The target was a bacterial multi-ubiquitin domain-containing protein, possibly a single domain of it.

Target sequence: MEREKDQQHDDHGKENVTITIDDNPWTVHRGHHTVAELKTLAGVPLAYDLDRVIDGKFEPLPDDGGVTIKGGEIFISHVKDGSSS

Starting minibinder sequence: SELAKINRAADLISTFYLDVDDKDLPDTEIESRINDIQIAIDNIKGIKVSKSKFKESLFLLEDIEKYYKKKGKFKFSKQVKSLRIQLIKIINQ

In silico complex, binder last:
């Protein structure tokens, strides 16, 4: 039975959800995360790209950007193309 | 820090979007969320912010704006549009 007494810890979207990065599951808070945070969590070098997989399409995420996590998101990392920076 | 202020603004927008998707928020909570986002946007107006940082946040605000317009809550829809326009101005500075 889940009963939360939350007096000063209540924050919008603080529940934990599961995502997948490079085929491994990770538990993170619901809400906003930086791309750098997700790379660090999964042991992905910051110099790599991180893509979000949506409906079989790869959405590249800017290195300095963020992503909204609701649970079930799938990410794939890869080495940057030679002309990317 | 400047990064913490930027991330705070993005987090408030993300959590507002997710909560709108999950449940029907009472008007007082909608007002509170909009006010919190307004404060967070005000706190970053003097900060250099990359355009890529808020690209998703702008899409989320547009979706929230459309949602409240569809629900007939035009006051909130217009307030969210104002937040979106202010954020666009910040990233285009």

All structures here were computed, and each substitution was judged by a prediction model's score for the interface, with nothing measured.

The first variant carried T15N, in the binder's first helix, and was level with the starting design by the score. T15 had rested against target H12, whereas the more polar asparagine only grazed target R30 and G31. Binder D11 also lost its hydrogen bond to the backbone of target H32. Neither lost contact appeared to matter much, and the starting sequence remained the working design.

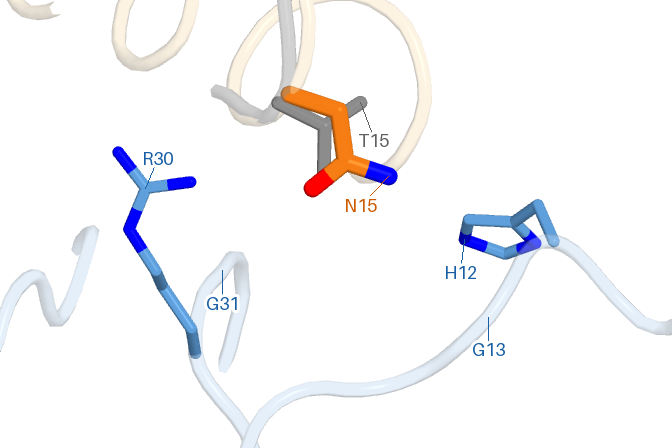
Binder T15N near target H12, G13, R30 and G31, with the old side chain gray, the new one orange and the target's residues blue. The close-ups each come from a single predicted structure, whose polar contacts are dashed; the text counts only contacts that most of the models share.

L18Y, about a turn further along that helix, was far inferior by the score. L18 had nestled against target R30, T68 and K70 while making a backbone hydrogen bond to R30. With tyrosine there, the model could not place the binder reliably. A long, rigid aromatic side chain may have been unable to fit a space that suited a compact, branched one.

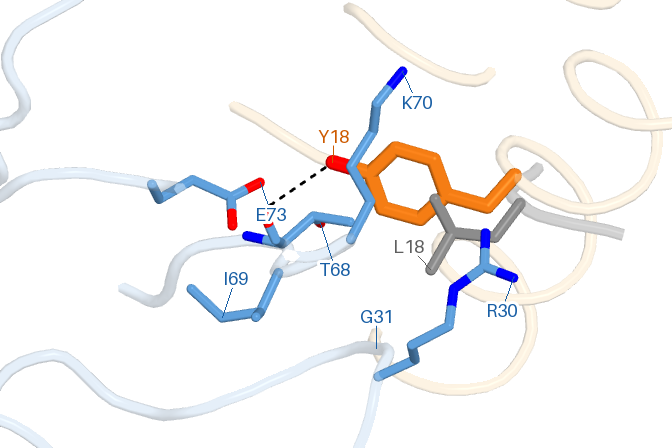
Binder L18Y with target R30, G31, T68, I69, K70 and E73.

The score ranked E56Y, in the third helix, far inferior to the working design. The glutamate had lain against target V67 and T68, hydrogen bonding to both the backbone and the side chain of T68. The variant had no dependable docking position. A carboxylate can accept several hydrogen bonds at once, an arrangement that tyrosine probably could not reproduce.

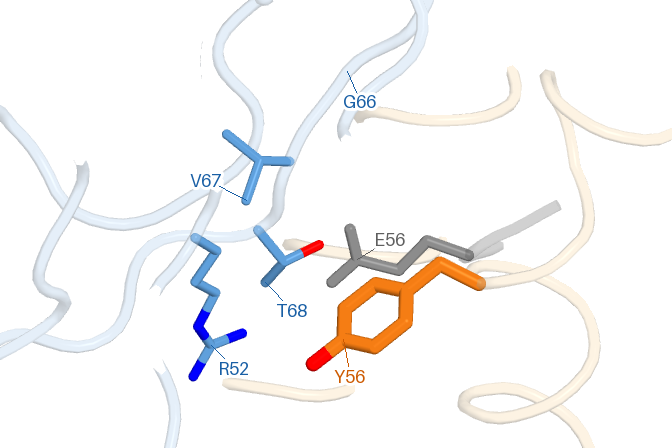
Binder E56Y with target R52, G66, V67 and T68.

D11A, in the first helix, left the score essentially unchanged. Binder D11 had touched target H32 and hydrogen bonded to its backbone, but it also sat near the like charge of the target's own D11. Alanine merely brushed H32. Relief of repulsion may have offset the lost bond, or both may have been minor. The substitution was not kept.

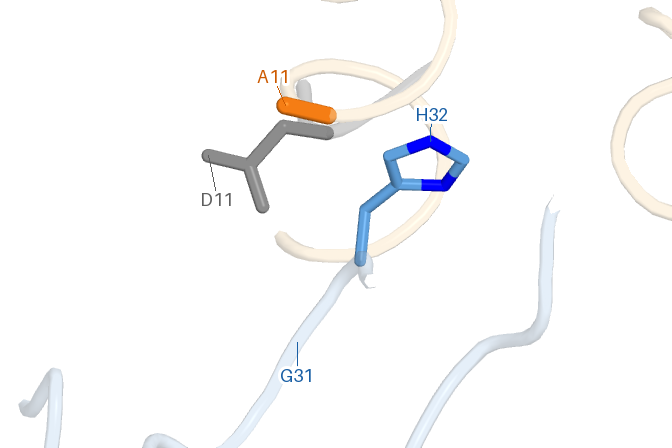
Binder D11A beside target G31 and H32.

The next variant combined S14E in the first helix with S52H and K55F in the third, and it was superior by the score. S14 had contacted target H32 and T68 but hydrogen bonded only to T68, while the longer glutamate bonded to both. H52 preserved the serine's hydrogen bond to target D64 and added contact with target P62. K55 had had no consistent partner, whereas F55 lay across target E59, L61 and P62, where leucine and proline offered nonpolar surface suited to a ring.

The binder also shifted on the target. Its Y17 came against target T68 and K70, with a backbone hydrogen bond to K70. In exchange, binder A10 left target H32, binder D11 lost its bond to the H32 backbone, and binder D19 lost a salt bridge with target R30. The gain could not be assigned to any one substitution, and all three entered the working design.

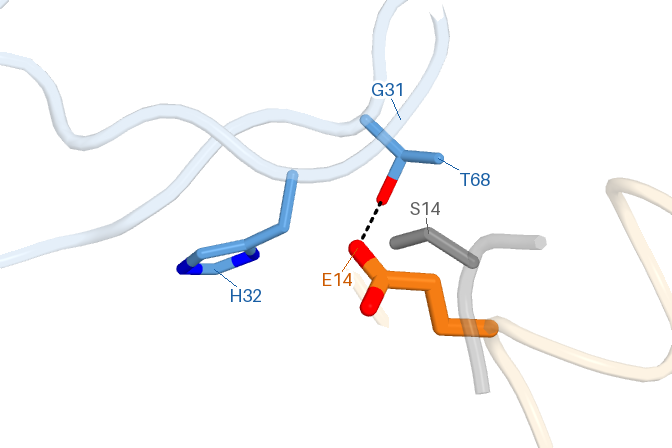
Binder S14E with target G31, H32 and T68.

E56Y was tried again in this new background and was far inferior by the score. In the shifted arrangement, E56 had formed a salt bridge with target R52 while still touching target V67 and bonding to the backbone of target T68. Tyrosine removed the negative charge and again left the binder's placement uncertain. The same result in two settings suggested that this site favored an acidic hydrogen bond acceptor over an aromatic ring.

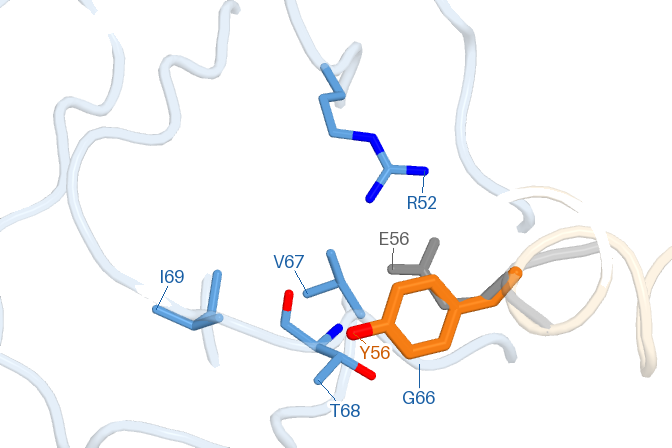
Binder E56Y, laid onto the earlier design's pose, with target R52, G66, V67, T68 and I69.

Together, L18Y, D21L and E56A gave a variant that the score rated far inferior. L18 had fitted against target R30, G31 and T68, and D21, also in the first helix, had formed a salt bridge with target K70. Alanine at 56 could supply neither the salt bridge to target R52 nor a side-chain hydrogen bond. No trustworthy complex emerged. Since L18Y alone had already been very damaging in the starting design, this result said little about the other two substitutions.

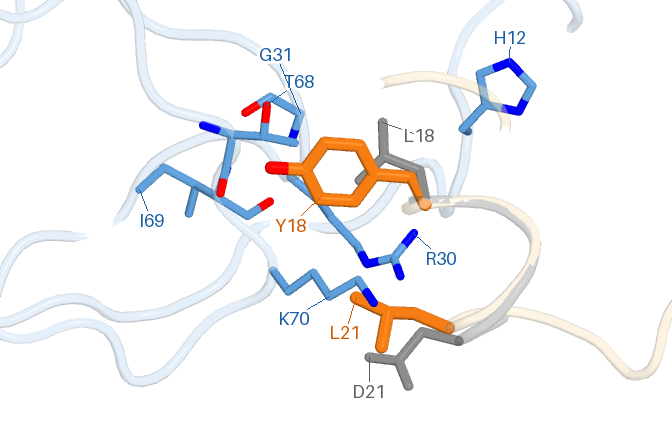
Binder L18Y and D21L, laid onto the earlier design's pose, with target H12, R30, G31, T68, I69 and K70.

Y17R, in the first helix, proved far inferior by the score. The tyrosine had leaned on target T68 and K70, and with arginine the model found no convincing way to dock the binder. The substitution removed a broad ring and put a positive charge near the target's lysine, either of which could have been costly.

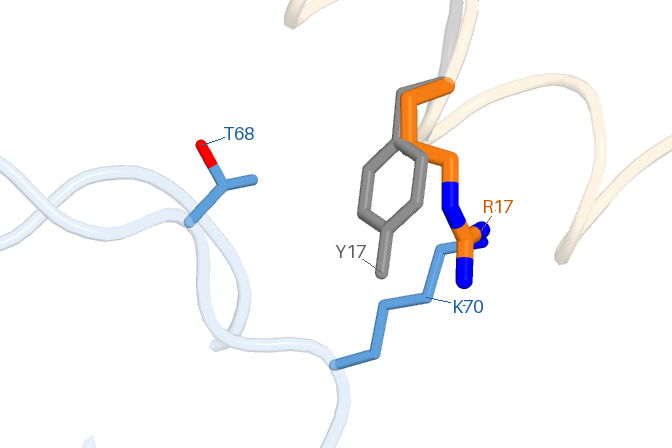
Binder Y17R, laid onto the earlier design's pose, with target T68 and K70.

With D21F, the variant was far superior by the score. The aspartate had both touched target K70 and paired with its charge. Phenylalanine kept the contact but gave up the salt bridge, and binder Y17 lost its backbone hydrogen bond to K70. A count of polar contacts would therefore have been misleading. Lysine has a long hydrocarbon stem that a ring can cover, and this may have been worth more than a salt bridge competing with water. F21 joined the working design.

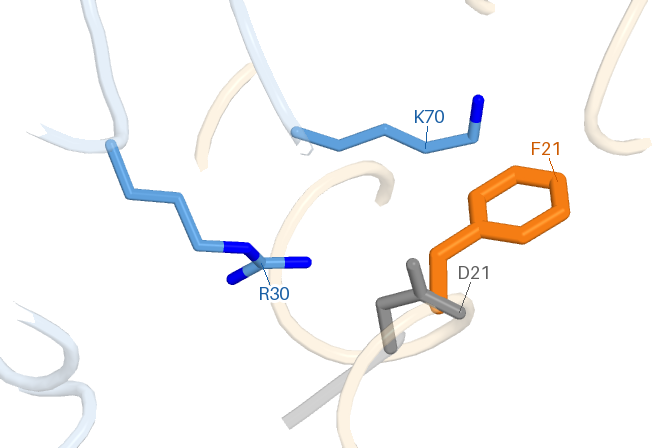
Binder D21F with target R30 and K70.

E14D was far inferior to this working design by the score. E14 had bridged target H32 and T68 with hydrogen bonds, and the aspartate variant could not be positioned with any certainty. Aspartate has the same charge but is one methylene group shorter. Although the small serine had been tolerated in the original arrangement, an acid in the shifted one seemed to need glutamate's reach.

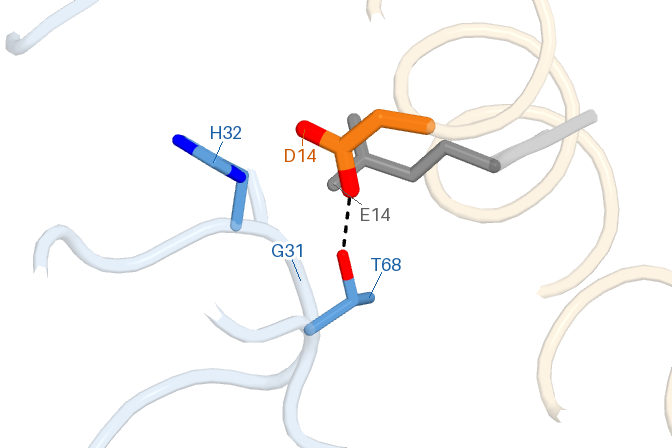
Binder E14D with target G31, H32 and T68.

The score placed D19E, in the first helix, far inferior as well. D19 had made no lasting contact with the target since the binder shifted, yet lengthening it left the predicted docking unreliable. The contacts did not explain this result.

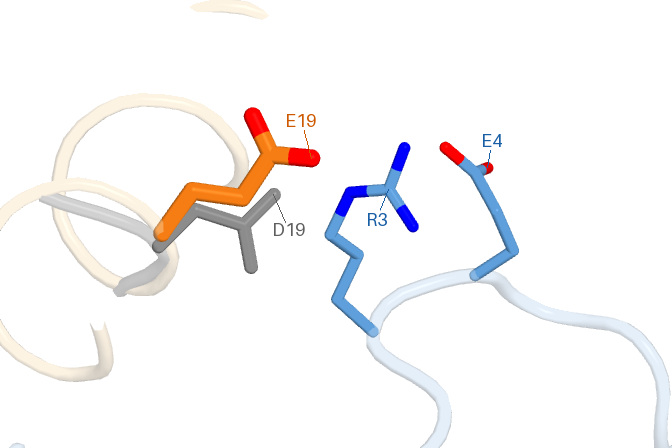
Binder D19E, laid onto the earlier design's pose, with target R3 and E4.

A variant with D19S, F55L and F59R came out far inferior by the score. D19 had no regular partner, but the two phenylalanines of the third helix did: F55 covered target E59, L61 and P62, and F59 rested on target R52 and I54. The model settled on no credible complex. Leucine offered less surface, and arginine brought a positive charge toward target R52. Both were plausible causes, but neither was isolated, and position 19 had already proved sensitive.

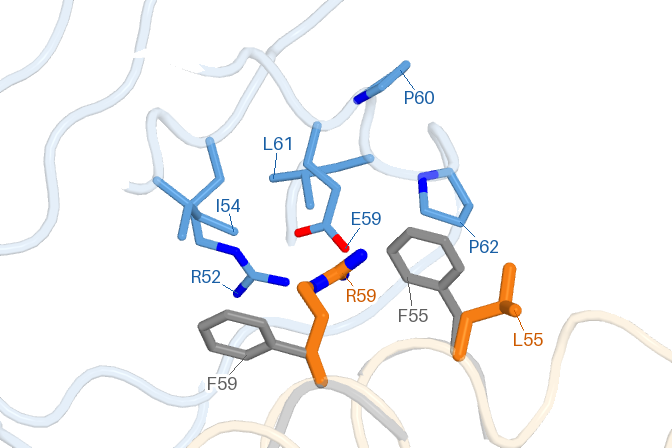
Binder F55L and F59R, laid onto the earlier design's pose, with target R52, I54, E59, P60, L61 and P62.

L18M yielded a design far inferior by the score. L18 had been seated among target R30, G31, T68 and K70, and methionine left the binding geometry unresolved. Methionine is hydrophobic and similar in size, but it is unbranched and more flexible. Taken with the tyrosine result, this suggested that the site depended on leucine's particular shape.

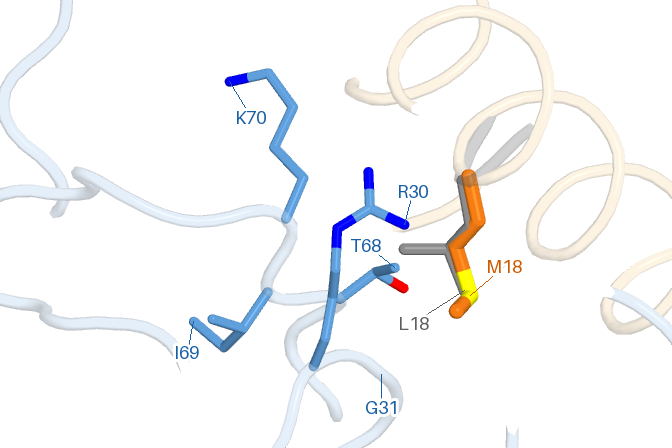
Binder L18M, laid onto the earlier design's pose, with target R30, G31, T68, I69 and K70.

The combination of Y17H, R33Y and F59Y was, by the score, far inferior. Y17 had lain against target T68 and K70, and F59 against target R52 and I54, while R33, in the second helix, had no persistent contact. The variant's placement was again doubtful. Histidine's smaller, more polar ring may have been a poor replacement for Y17, in keeping with the arginine result, but the three effects could not be separated.

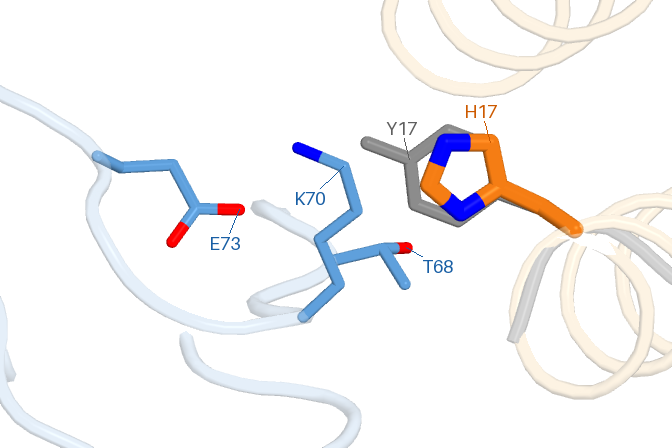
Binder Y17H, laid onto the earlier design's pose, with target T68, K70 and E73.

On its own, F59Y was inferior by the score, though less severely. The tyrosine still contacted target R52 and I54, and binder Y17 even gained a hydrogen bond to target K70. The added hydroxyl may have been unwelcome beside the nonpolar isoleucine, although the contacts showed no clear cause. The milder loss implied that Y17H, R33Y or both had contributed to the preceding result. F59 was retained.

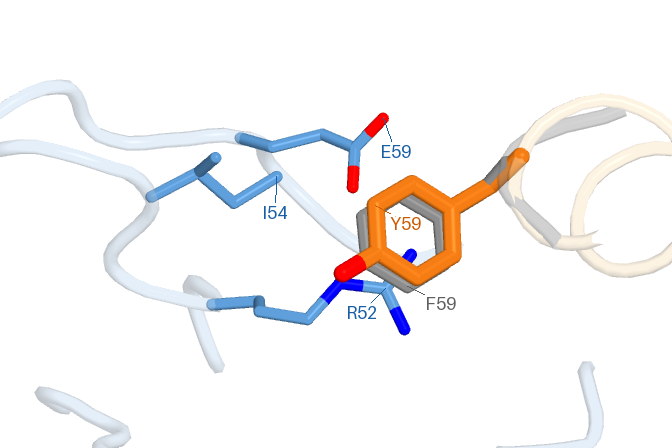
Binder F59Y with target R52, I54 and E59.

F21V ranked far inferior by the score. Valine still touched target K70, and binder H52 gained contact with target D64, but binder E14 lost its hydrogen bond to target H32 and binder L18 drew away from target G31. Nonpolar character alone was evidently insufficient. Valine covers less surface than phenylalanine and is less favorable in a helix, and either property could have unsettled the neighboring contacts.

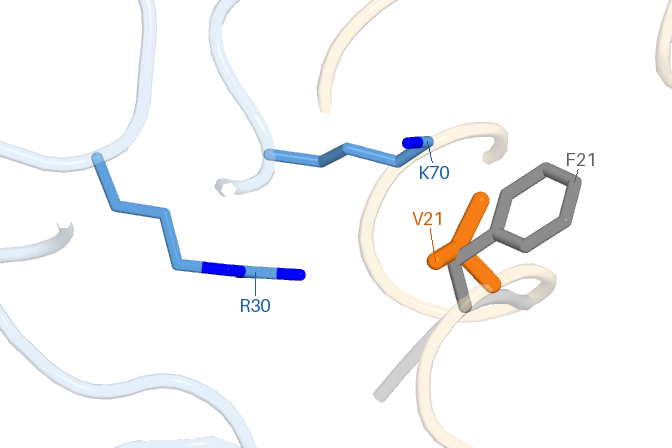
Binder F21V with target R30 and K70.

D63Q, in the third helix, was superior by the score and was adopted. D63 had only skimmed target K70, and the glutamine made no sustained contact with the target, so the contacts did not account for the gain. Glutamine generally suits a helix better than aspartate does, which could have helped indirectly.

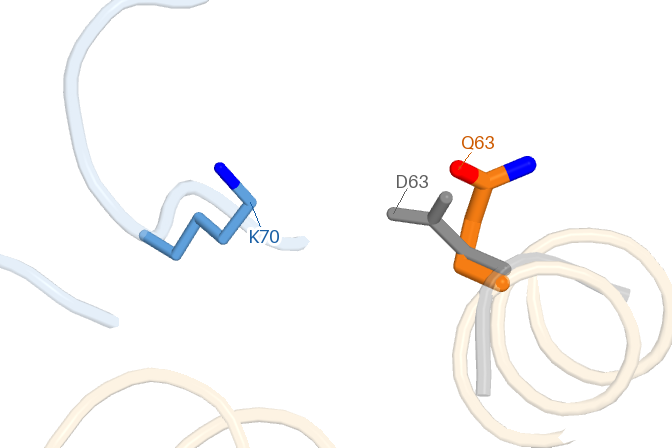
Binder D63Q near target K70.

This variant was the best overall. It carried S14E, D21F, S52H, K55F and D63Q, was far superior to the starting design by the score, and had a confidently predicted interface.

Final minibinder sequence: SELAKINRAADLIETFYLDVFDKDLPDTEIESRINDIQIAIDNIKGIKVSKHKFFESLFLLEQIEKYYKKKGKFKFSKQVKSLRIQLIKIINQ

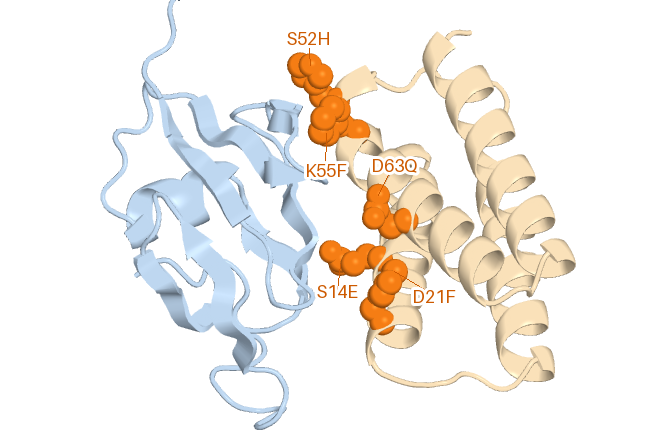
The whole final complex, with the target pale blue, the binder pale orange and the side chains that differ from the start as orange spheres.

The predictions favored a binder that met this target with its first and third helices. On the first, they favored a glutamate at 14, long enough to hydrogen bond to both target H32 and T68, and a leucine at 18 fitted among target R30, G31, T68 and K70. Large aromatic side chains, Y17 and F21, were preferred against target K70. Binder F21 also made a backbone hydrogen bond to target R30, which binder D22 touched.

On the third helix, the predictions favored glutamate at 56, pairing with target R52 and bonding to the backbone of target T68, and phenylalanine at 59 against target R52 and I54. Binder F55 over target E59, L61 and P62, binder H52 on target P62 and binder L60 on target T68 completed the surface, though none was tested alone. Glutamine was preferred to aspartate at 63, while the substitutions at 11 and 15 made little difference in the starting design.

For predicted binding, the changes to avoid were a shorter acid at 14, arginine at 17, tyrosine or methionine at 18, valine at 21, and tyrosine at 56 or 59, along with the unexplained case of glutamate at 19. Even chemically conservative substitutions were costly, which suggested that side-chain length and shape mattered here as much as charge or hydrophobicity.